# Refining a minibinder against an Autolykiviridae coil-containing protein

The target was a coil-containing protein from the Autolykiviridae virus family, possibly just one domain of it. Its site combined an exposed β-strand, a neighboring helix and surrounding loops.

Target sequence: MNKFELVSVEEVLAKMPKSIHQHVELVKEQMRENIQHGYKFNDLYVLFEPWDKTLMVQCVEGKGLNSEFVEALYKAAINNGFEYIQFVTPHKGLHRMVKELKPERVEYRYICKLSEVNL

Starting binder, 94 residues: SLEKEKIKVKKVQMRLNIFNLQGDASKPEIQVAIDFELKGKDYRVEIIKNFKDAEKFEKTGKEVKKLLKEFKEKAKKGVTLKDLKELVEKIENL

Backbone model:
């Protein structure tokens, strides 16, 4: 990770309060179990989680969410053997910044409880 | 019947997704994936549950983790496709 620096649980909690305020104990547990990993890129903080060949971007908080970050993320993911990057956000503005990654459209999933279906 | 067929559980995964960008949260998700072999072929089942409430999300996550741990222990002794279907149903009904 060229410009990505690994950060501690304590730094994640201090620097990403908006992202994790309702999930402090969950994030502590996930990081301590090496499931989620905290990094910083300049003044931007991120939580990553590997899932098979997908690099999951769980949370992003701070300054510098821009094309420089997106390019660095792309390169880091490929260099680490990932085939996909996945992120989910309600924020429409992010699409312009990440369109070079050719993201697939976010899909709604429907889960049907068969015991509640009357056919 | 196919439901009584034994399966070989290859991988059990759970992910707790909080998806938050600069304080703008998506609905948190519990995601489960189970890879298994049935009659010489490989299969994967995935479950995704979305939540509006952070407390229900985290409580349900703990319950799912417990169910998966129990299933993994049972799988060491042998499980069937019916056992997998029952697990999936339990998770979806949480």
């Amino acid at each position: 990770m060229n410009k990505f620096e690994l950060v501690s649980v304590e730094e994640v909690l201090a620097k990403m309060p908006k992202s994790i305020h309702q999930h402090v104990e969950l994030v502590k547990e996930q990081m301590r179990e090496n499931i989620q990993h905290g990094y910083k890129f300049n003044d931007l903080y991120v939580l990553f989680e590997p899932w098979d060949k997908t690099l999951m971007v769980q949370c992003v908080e701070g300054k510098g969410l821009n094309s420089e970050f997106v390019e660095a993320l792309y390169k880091a993911a490929i260099n680490n053997g990932f085939e996909y990057i996945q992120f989910v956000t309600p924020h429409k503005g992010l699409h312009r910044m990440v369109k070079e990654l050719k993201p697939e459209r976010v899909e709604y999933r429907y889960i049907c409880k068969l015991s509640e279906v009357n056919l | 019947s196919l439901e009584k067929e034994k399966i070989k559980v290859k991988k059990v995964q759970m992910r707790l997704n909080i998806f938050n960008l600069q304080g703008d949260a998506s609905k948190p998700e519990i995601q489960v994936a189970i890879d298994f072999e049935l009659k010489g072929k490989d299969y994967r089942v995935e479950i995704i549950k979305n939540f509006k409430d952070a407390e229900k999300f985290e409580k349900t996550g703990k319950e799912v983790k417990k169910l998966l741990k129990e299933f993994k222990e049972k799988a060491k002794k042998g499980v069937t496709l019916k056992d997998l279907k029952e697990l999936v149903e339990k998770i979806e009904n949480l």

The binder's first strand paired with the target's backbone at Gln58 and Val60. Its second and third strands reached target Trp51 and Asp52, respectively, and its helix lay against target His23 and Leu26. All structures and binding outcomes here were computed, and none was measured. A script chose the substitutions, each time modifying the best design so far.

## The binder's third strand and helix

Trial 1 tested K49R in the third strand. In predicted binding, it was neither a gain nor a loss relative to the starting design. Neither lysine nor arginine made a lasting contact with the target, and the lysine stayed.

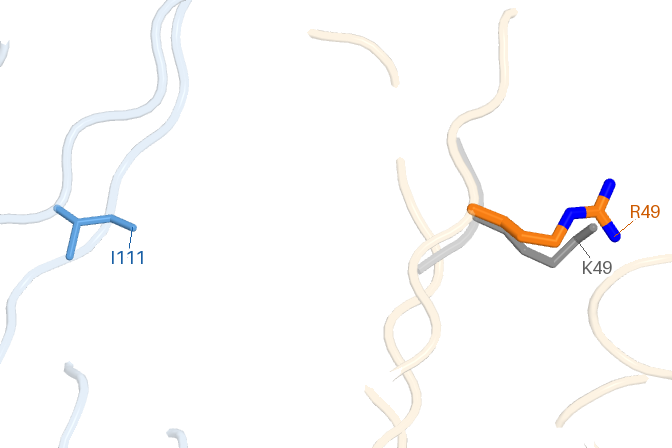
K49R near target Ile111, with the old side chain gray, the new one orange and target residues blue. Each close-up shows one of several predicted models, with close polar atoms joined by dashes; a bond that most other predictions lack is treated as absent in the text.

Trial 2 placed F57W in the helix, and the expectation from modelling was much weaker binding. Binder Phe57 had rested against target His23 and Leu26, whereas the variant could not be placed reliably. Tryptophan's larger ring may not have fitted that space. Phe57 was retained.

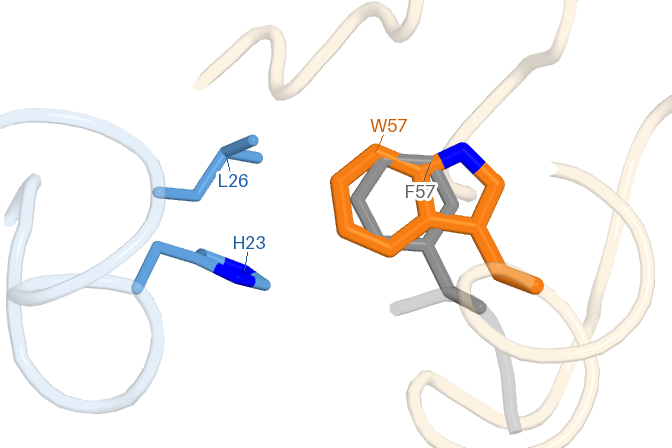
F57W beside target His23 and Leu26.

Trial 3 combined L16Y/A54I/F57L. According to the prediction, these made the binder far worse at holding the target. Binder Leu16, in the first strand, had touched target Leu26, while helical Ala54 and Phe57 had met target Gln22, His23 and Leu26. No dependable binding arrangement emerged. Enlarging two side chains and removing a ring may have spoiled the fit to the target's helix, and the set was dropped.

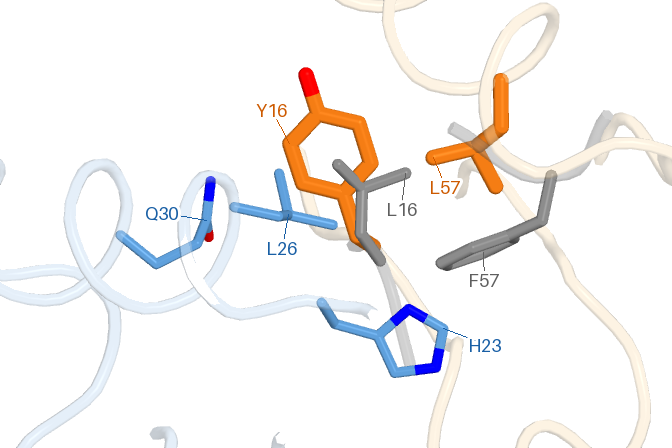
L16Y and F57L with target His23, Leu26 and Gln30.

## Around target Trp51 and Pro90

Trial 4 built K11R/Q31Y/A33Q, which was predicted to be a much weaker binder. Binder Lys11, in the first strand, had formed a salt bridge with target Asp52, and second-strand Gln31 and Ala33 had lain against target Trp51. The variant's position was uncertain. Arginine preserves the charge, so crowding around the tryptophan seemed a likelier cause, though this was not isolated. None was kept.

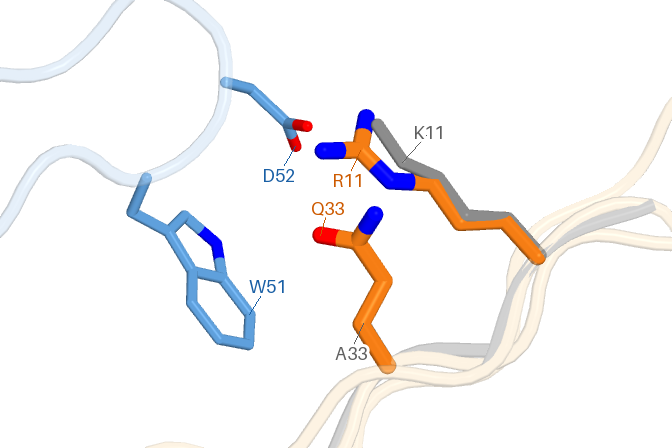
K11R and A33Q near target Trp51 and Asp52, with the variant laid onto the earlier design's pose.

Trial 5 introduced D24K in the loop after the first strand. For computed binding, it was neither a step forward nor a step back. Binder Asp24 had only grazed target Pro90 and His91, while lysine settled against Pro90. Even a charge reversal mattered little here, and the aspartate remained.

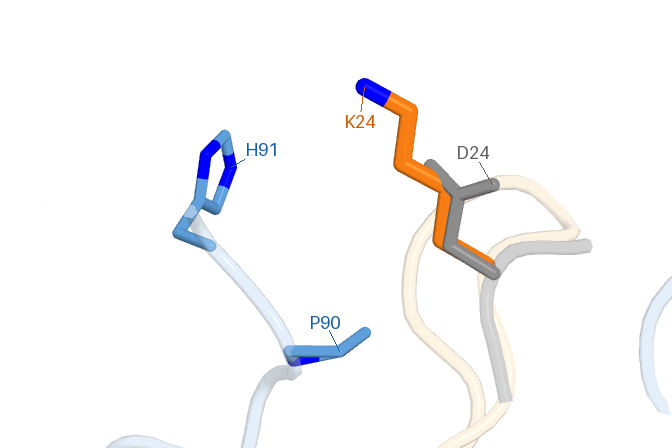
D24K with target Pro90 and His91.

Trial 6 tried L21N/D24H/F57I, and the model suggested that it weakened binding. Binder Leu21, ending the first strand, had nestled among target Val60, Leu65, Thr89 and Leu94. Asparagine traded that packing for a hydrogen bond to the backbone of target Val88. Binder His24 touched target Pro90, but Ile57 lost the phenylalanine's hold on target His23 and Leu26. The binder also shifted, rearranging other first-strand contacts. Lost hydrophobic packing plausibly outweighed the gains, and the variant was discarded.

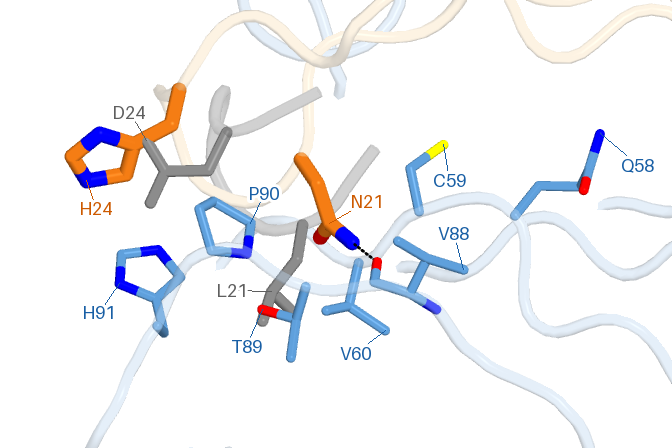
L21N and D24H with target Val60, Val88, Thr89, Pro90 and His91.

Trial 7 made Q31R/R44L, which by prediction left the binder worse at holding the target. Binder residue 31 gave up its contact with target Trp51 and brought a positive charge near target Arg109. In the third strand, Leu44 could not replace arginine's salt bridge to target Asp52, and binder Gln13 lost its hydrogen bond to that aspartate too. Both substitutions looked electrostatically unfavorable, and neither was kept.

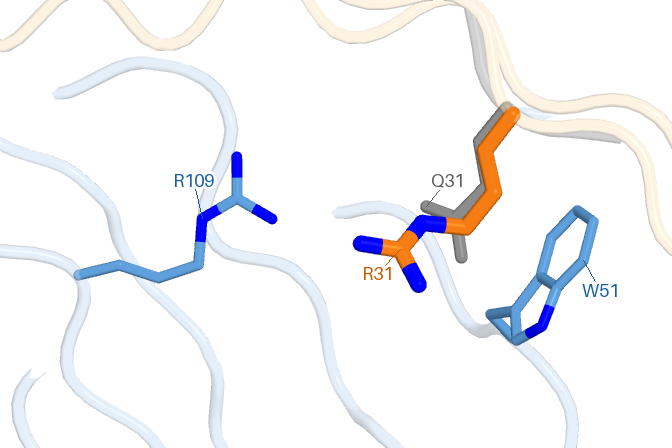
Q31R with target Trp51 and Arg109.

## The binder's first and second strands

Trial 8 built L16E/N17R in the first strand, giving a variant predicted to be the stronger binder. Binder Glu16 kept leucine's contact with target Leu26 and added a hydrogen bond through its backbone to target Gln30. Binder Asn17 had touched and hydrogen-bonded to target Gln58. Arginine instead stretched across target Gln58, Met56 and Glu49, forming a salt bridge with the glutamate. Its reach and charge may have helped offset hydrogen bonds lost at binder Phe19 and Glu58. The pair became the best design so far.

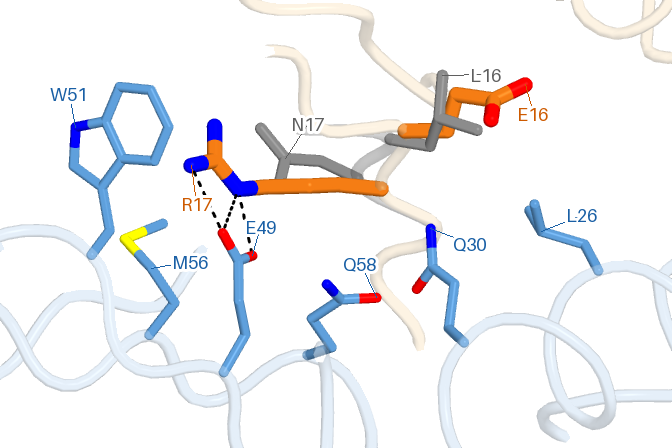
N17R and L16E with target Leu26, Gln30, Glu49, Met56 and Gln58.

Trial 9 tested Q31H alone. In terms of predicted binding, it was an improvement over the best design so far. Both side chains lay against target Trp51, and binder Gln22 even lost its packing on target Glu61, so the contacts did not explain the gain. Histidine's flat ring may simply have suited the tryptophan better. It was carried forward.

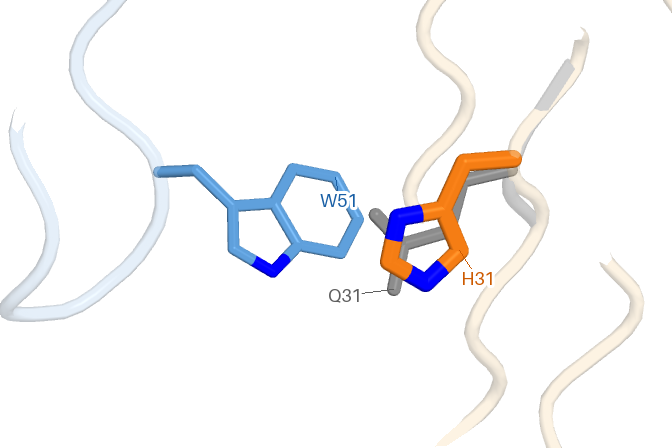
Q31H against target Trp51.

Trial 10 combined F19Y/A25Q/S26V, and the calculation pointed to weaker binding. In the first strand, binder Phe19 had contacted target Met56 and Val88, whereas tyrosine contacted Gln58 and Val88. In the loop, binder residue 25 lost its backbone hydrogen bond to target Arg105, and residue 26 moved from target Glu107 to Val88, Thr89 and Pro90. Backbone hydrogen bonds from binder Ile18 and Lys27 also disappeared. The new packing apparently did not compensate, and the set was abandoned.

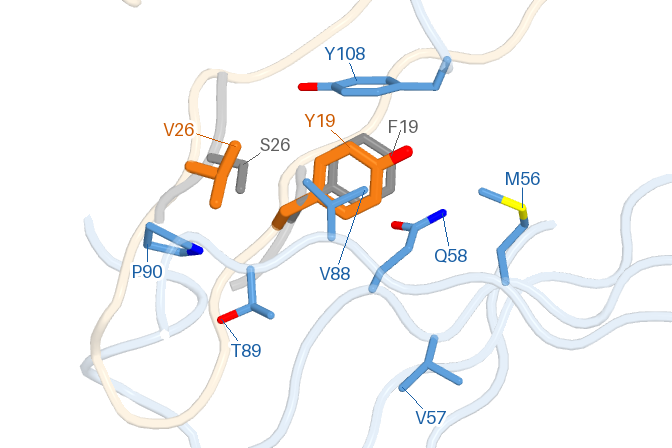
F19Y and S26V with target Met56, Gln58, Val88, Thr89 and Pro90.

Trial 11 made A33G. According to the prediction, the binder became far worse at holding the target. Alanine's methyl group had touched target Trp51, while glycine made no lasting contact, and binder residues 20, 25 and 26 lost interactions as well. Glycine may have both left a gap and loosened the second strand. Ala33 stayed.

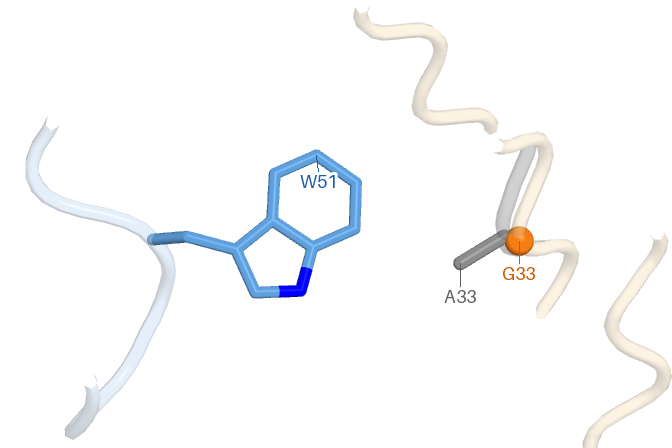
A33G beside target Trp51.

## Binder position 21 and the strand leading to it

Trial 12 built L21Y/I48V, predicted to be neither a stronger nor a weaker binder than the best design so far. Binder Leu21 had been touching target Val60 and Thr89. Tyrosine extended that packing to target Val57, Cys59, Phe87 and Val88, and hydrogen-bonded to the backbones of Val57 and Val88. Binder residue 48, in the third strand, had no persistent target contact in either form. The contacts did not reveal why this fuller fit brought no gain, and the pair was not adopted.

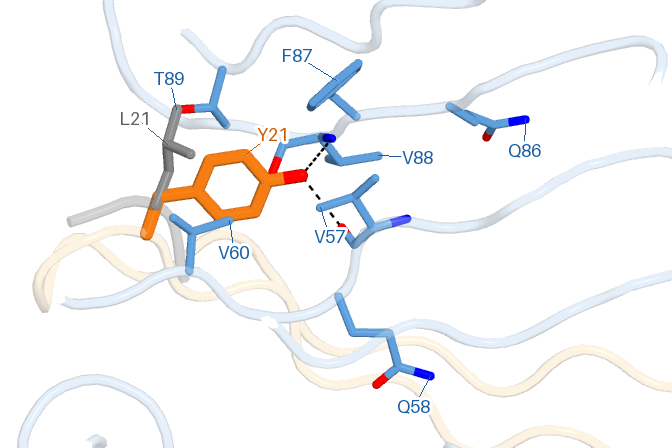
L21Y with target Val57, Val60, Phe87, Val88 and Thr89.

Trial 13 tried Q13R/L21Y/P28L. For modelled binding, it was an advance on the best design so far. In the first strand, binder Arg13 kept glutamine's contact with target Trp51 and added a salt bridge to target Asp52. Tyr21 again packed more widely than leucine and bonded to the target's backbone. In the second strand, Leu28 reached target His23, where proline had made no stable contact. Some hydrogen bonds at binder residues 20 and 25 were lost. Given trial 12, the new charge pair or leucine contact probably contributed, but neither was tested alone. All three were carried forward.

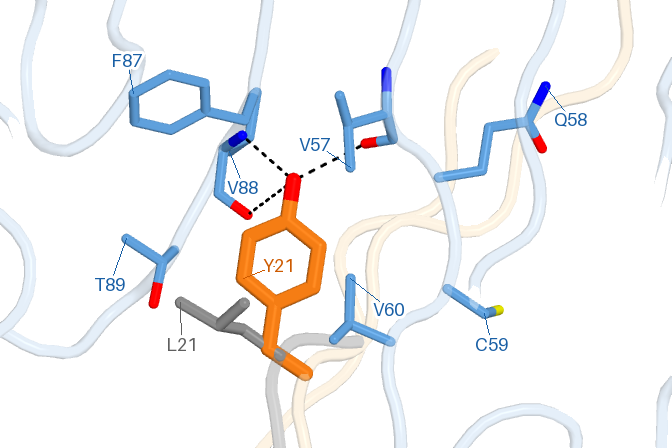
L21Y among target Val57, Gln58, Val60, Phe87, Val88 and Thr89.

Trial 14 introduced E16V/F19V/R44H, and binding was expected to weaken sharply. Binder Glu16 had engaged target Leu26 and Gln30, Phe19 had covered target Met56, Val57, Gln58 and Val88, and Arg44 had paired with target Asp52. The variant yielded no trustworthy complex. Valine covers less surface than phenylalanine, and histidine is shorter than arginine and mostly uncharged, so several losses may have added up. The set was rejected.

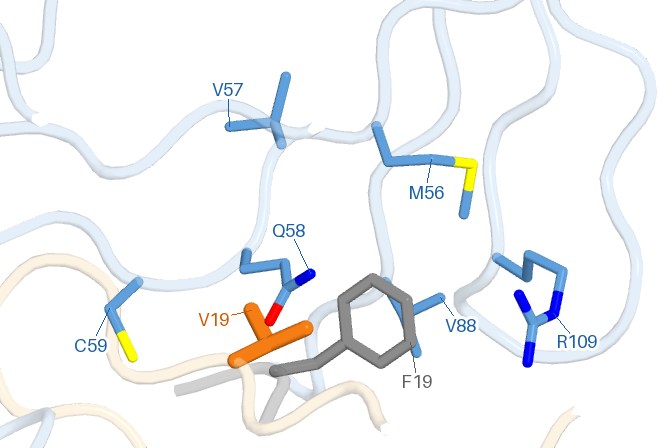
F19V near target Met56, Val57, Gln58 and Val88, with the variant laid onto the earlier design's pose.

Trial 15 made R13Q/E16L/K27Q, which the prediction rated worse at holding the target. Binder Gln13 offered target Asp52 a hydrogen bond in place of a salt bridge and no longer touched Trp51. Binder Leu16 kept the glutamate's contacts. In the second strand, Gln27 removed lysine's positive charge from near target Arg109 and touched Pro90 as well as Val88. Losing Arg13 therefore seemed the likeliest cost, and none was kept.

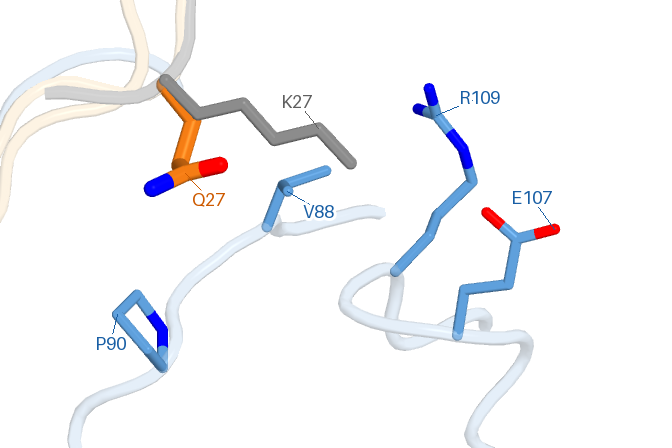
K27Q with target Val88, Pro90, Glu107 and Arg109.

Trial 16 built Y21F/H31Q, and this variant was modelled as the weaker binder. Lacking a hydroxyl, binder Phe21 lost the hydrogen bonds to target Val57 and Val88 and touched only Val60, Phe87 and Thr89. Binder Gln31 still met target Trp51, but it undid the favorable change of trial 9, so the hydroxyl's share remained unclear. Tyr21 and His31 stayed.

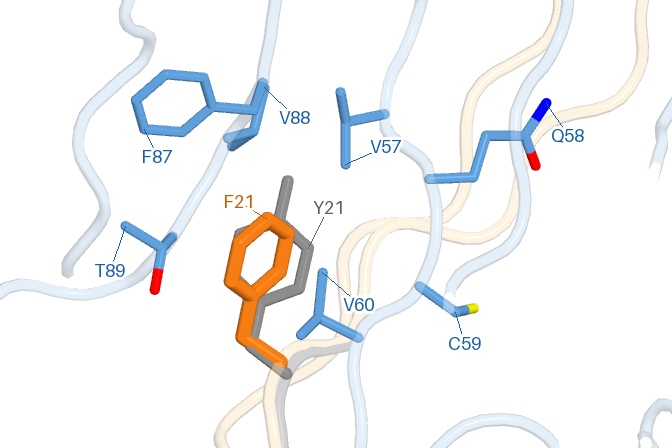
Y21F with target Val57, Val60, Phe87, Val88 and Thr89.

Trial 17 tested R17L. In predicted binding, it was a large step backward from the best design so far. Binder Arg17 had spanned target Glu49, Met56 and Gln58, and with leucine the binder's placement became unreliable. Both arginine and the original asparagine had made polar bonds here, which leucine's side chain cannot, so this patch probably needed a polar partner. Arg17 was retained.

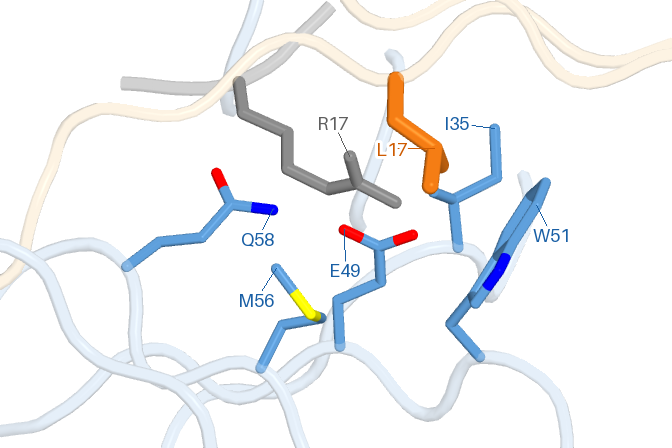
R17L near target Glu49, Met56 and Gln58, with the variant laid onto the earlier design's pose.

## The assembled interface

The best design overall came from trial 13 and carried Q13R/L16E/N17R/L21Y/P28L/Q31H. Its interface was confidently modelled, and it was predicted to bind far better than the starting design.

Final sequence: SLEKEKIKVKKVRMRERIFNYQGDASKLEIHVAIDFELKGKDYRVEIIKNFKDAEKFEKTGKEVKKLLKEFKEKAKKGVTLKDLKELVEKIENL

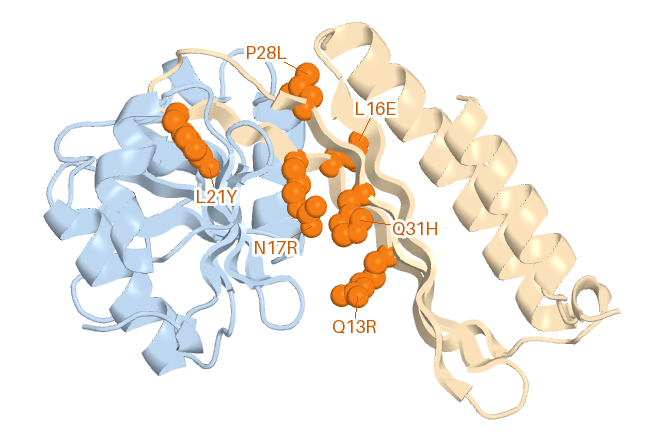
The whole final complex, with the target pale blue, the binder pale orange and side chains that differ from the start as orange spheres.

## What this target wants from a binder

The predictions favored a strand paired with the target's backbone around Gln58 and Val60, carrying Phe19 over target Met56 and Val88. They favored long, positive side chains facing the target's acidic residues: binder Arg17 and Arg15 at Glu49, and Arg13 and Arg44 at Asp52. Of these, only position 17 was tested alone.

Target Trp51 was best served by histidine at binder position 31 and alanine at 33. Target His23 and Leu26 suited binder Phe57, with Leu28 alongside. Binder position 21 accommodated leucine or tyrosine, with tyrosine's broader contacts accompanying a gain only in combination.

The clearest things to avoid were leucine at binder position 17, glycine at 33 and tryptophan at 57. Combined substitutions also argued, less directly, against crowding target Trp51, placing arginine at binder position 31 near target Arg109, shrinking binder Phe19, or giving up the salt bridges to target Asp52.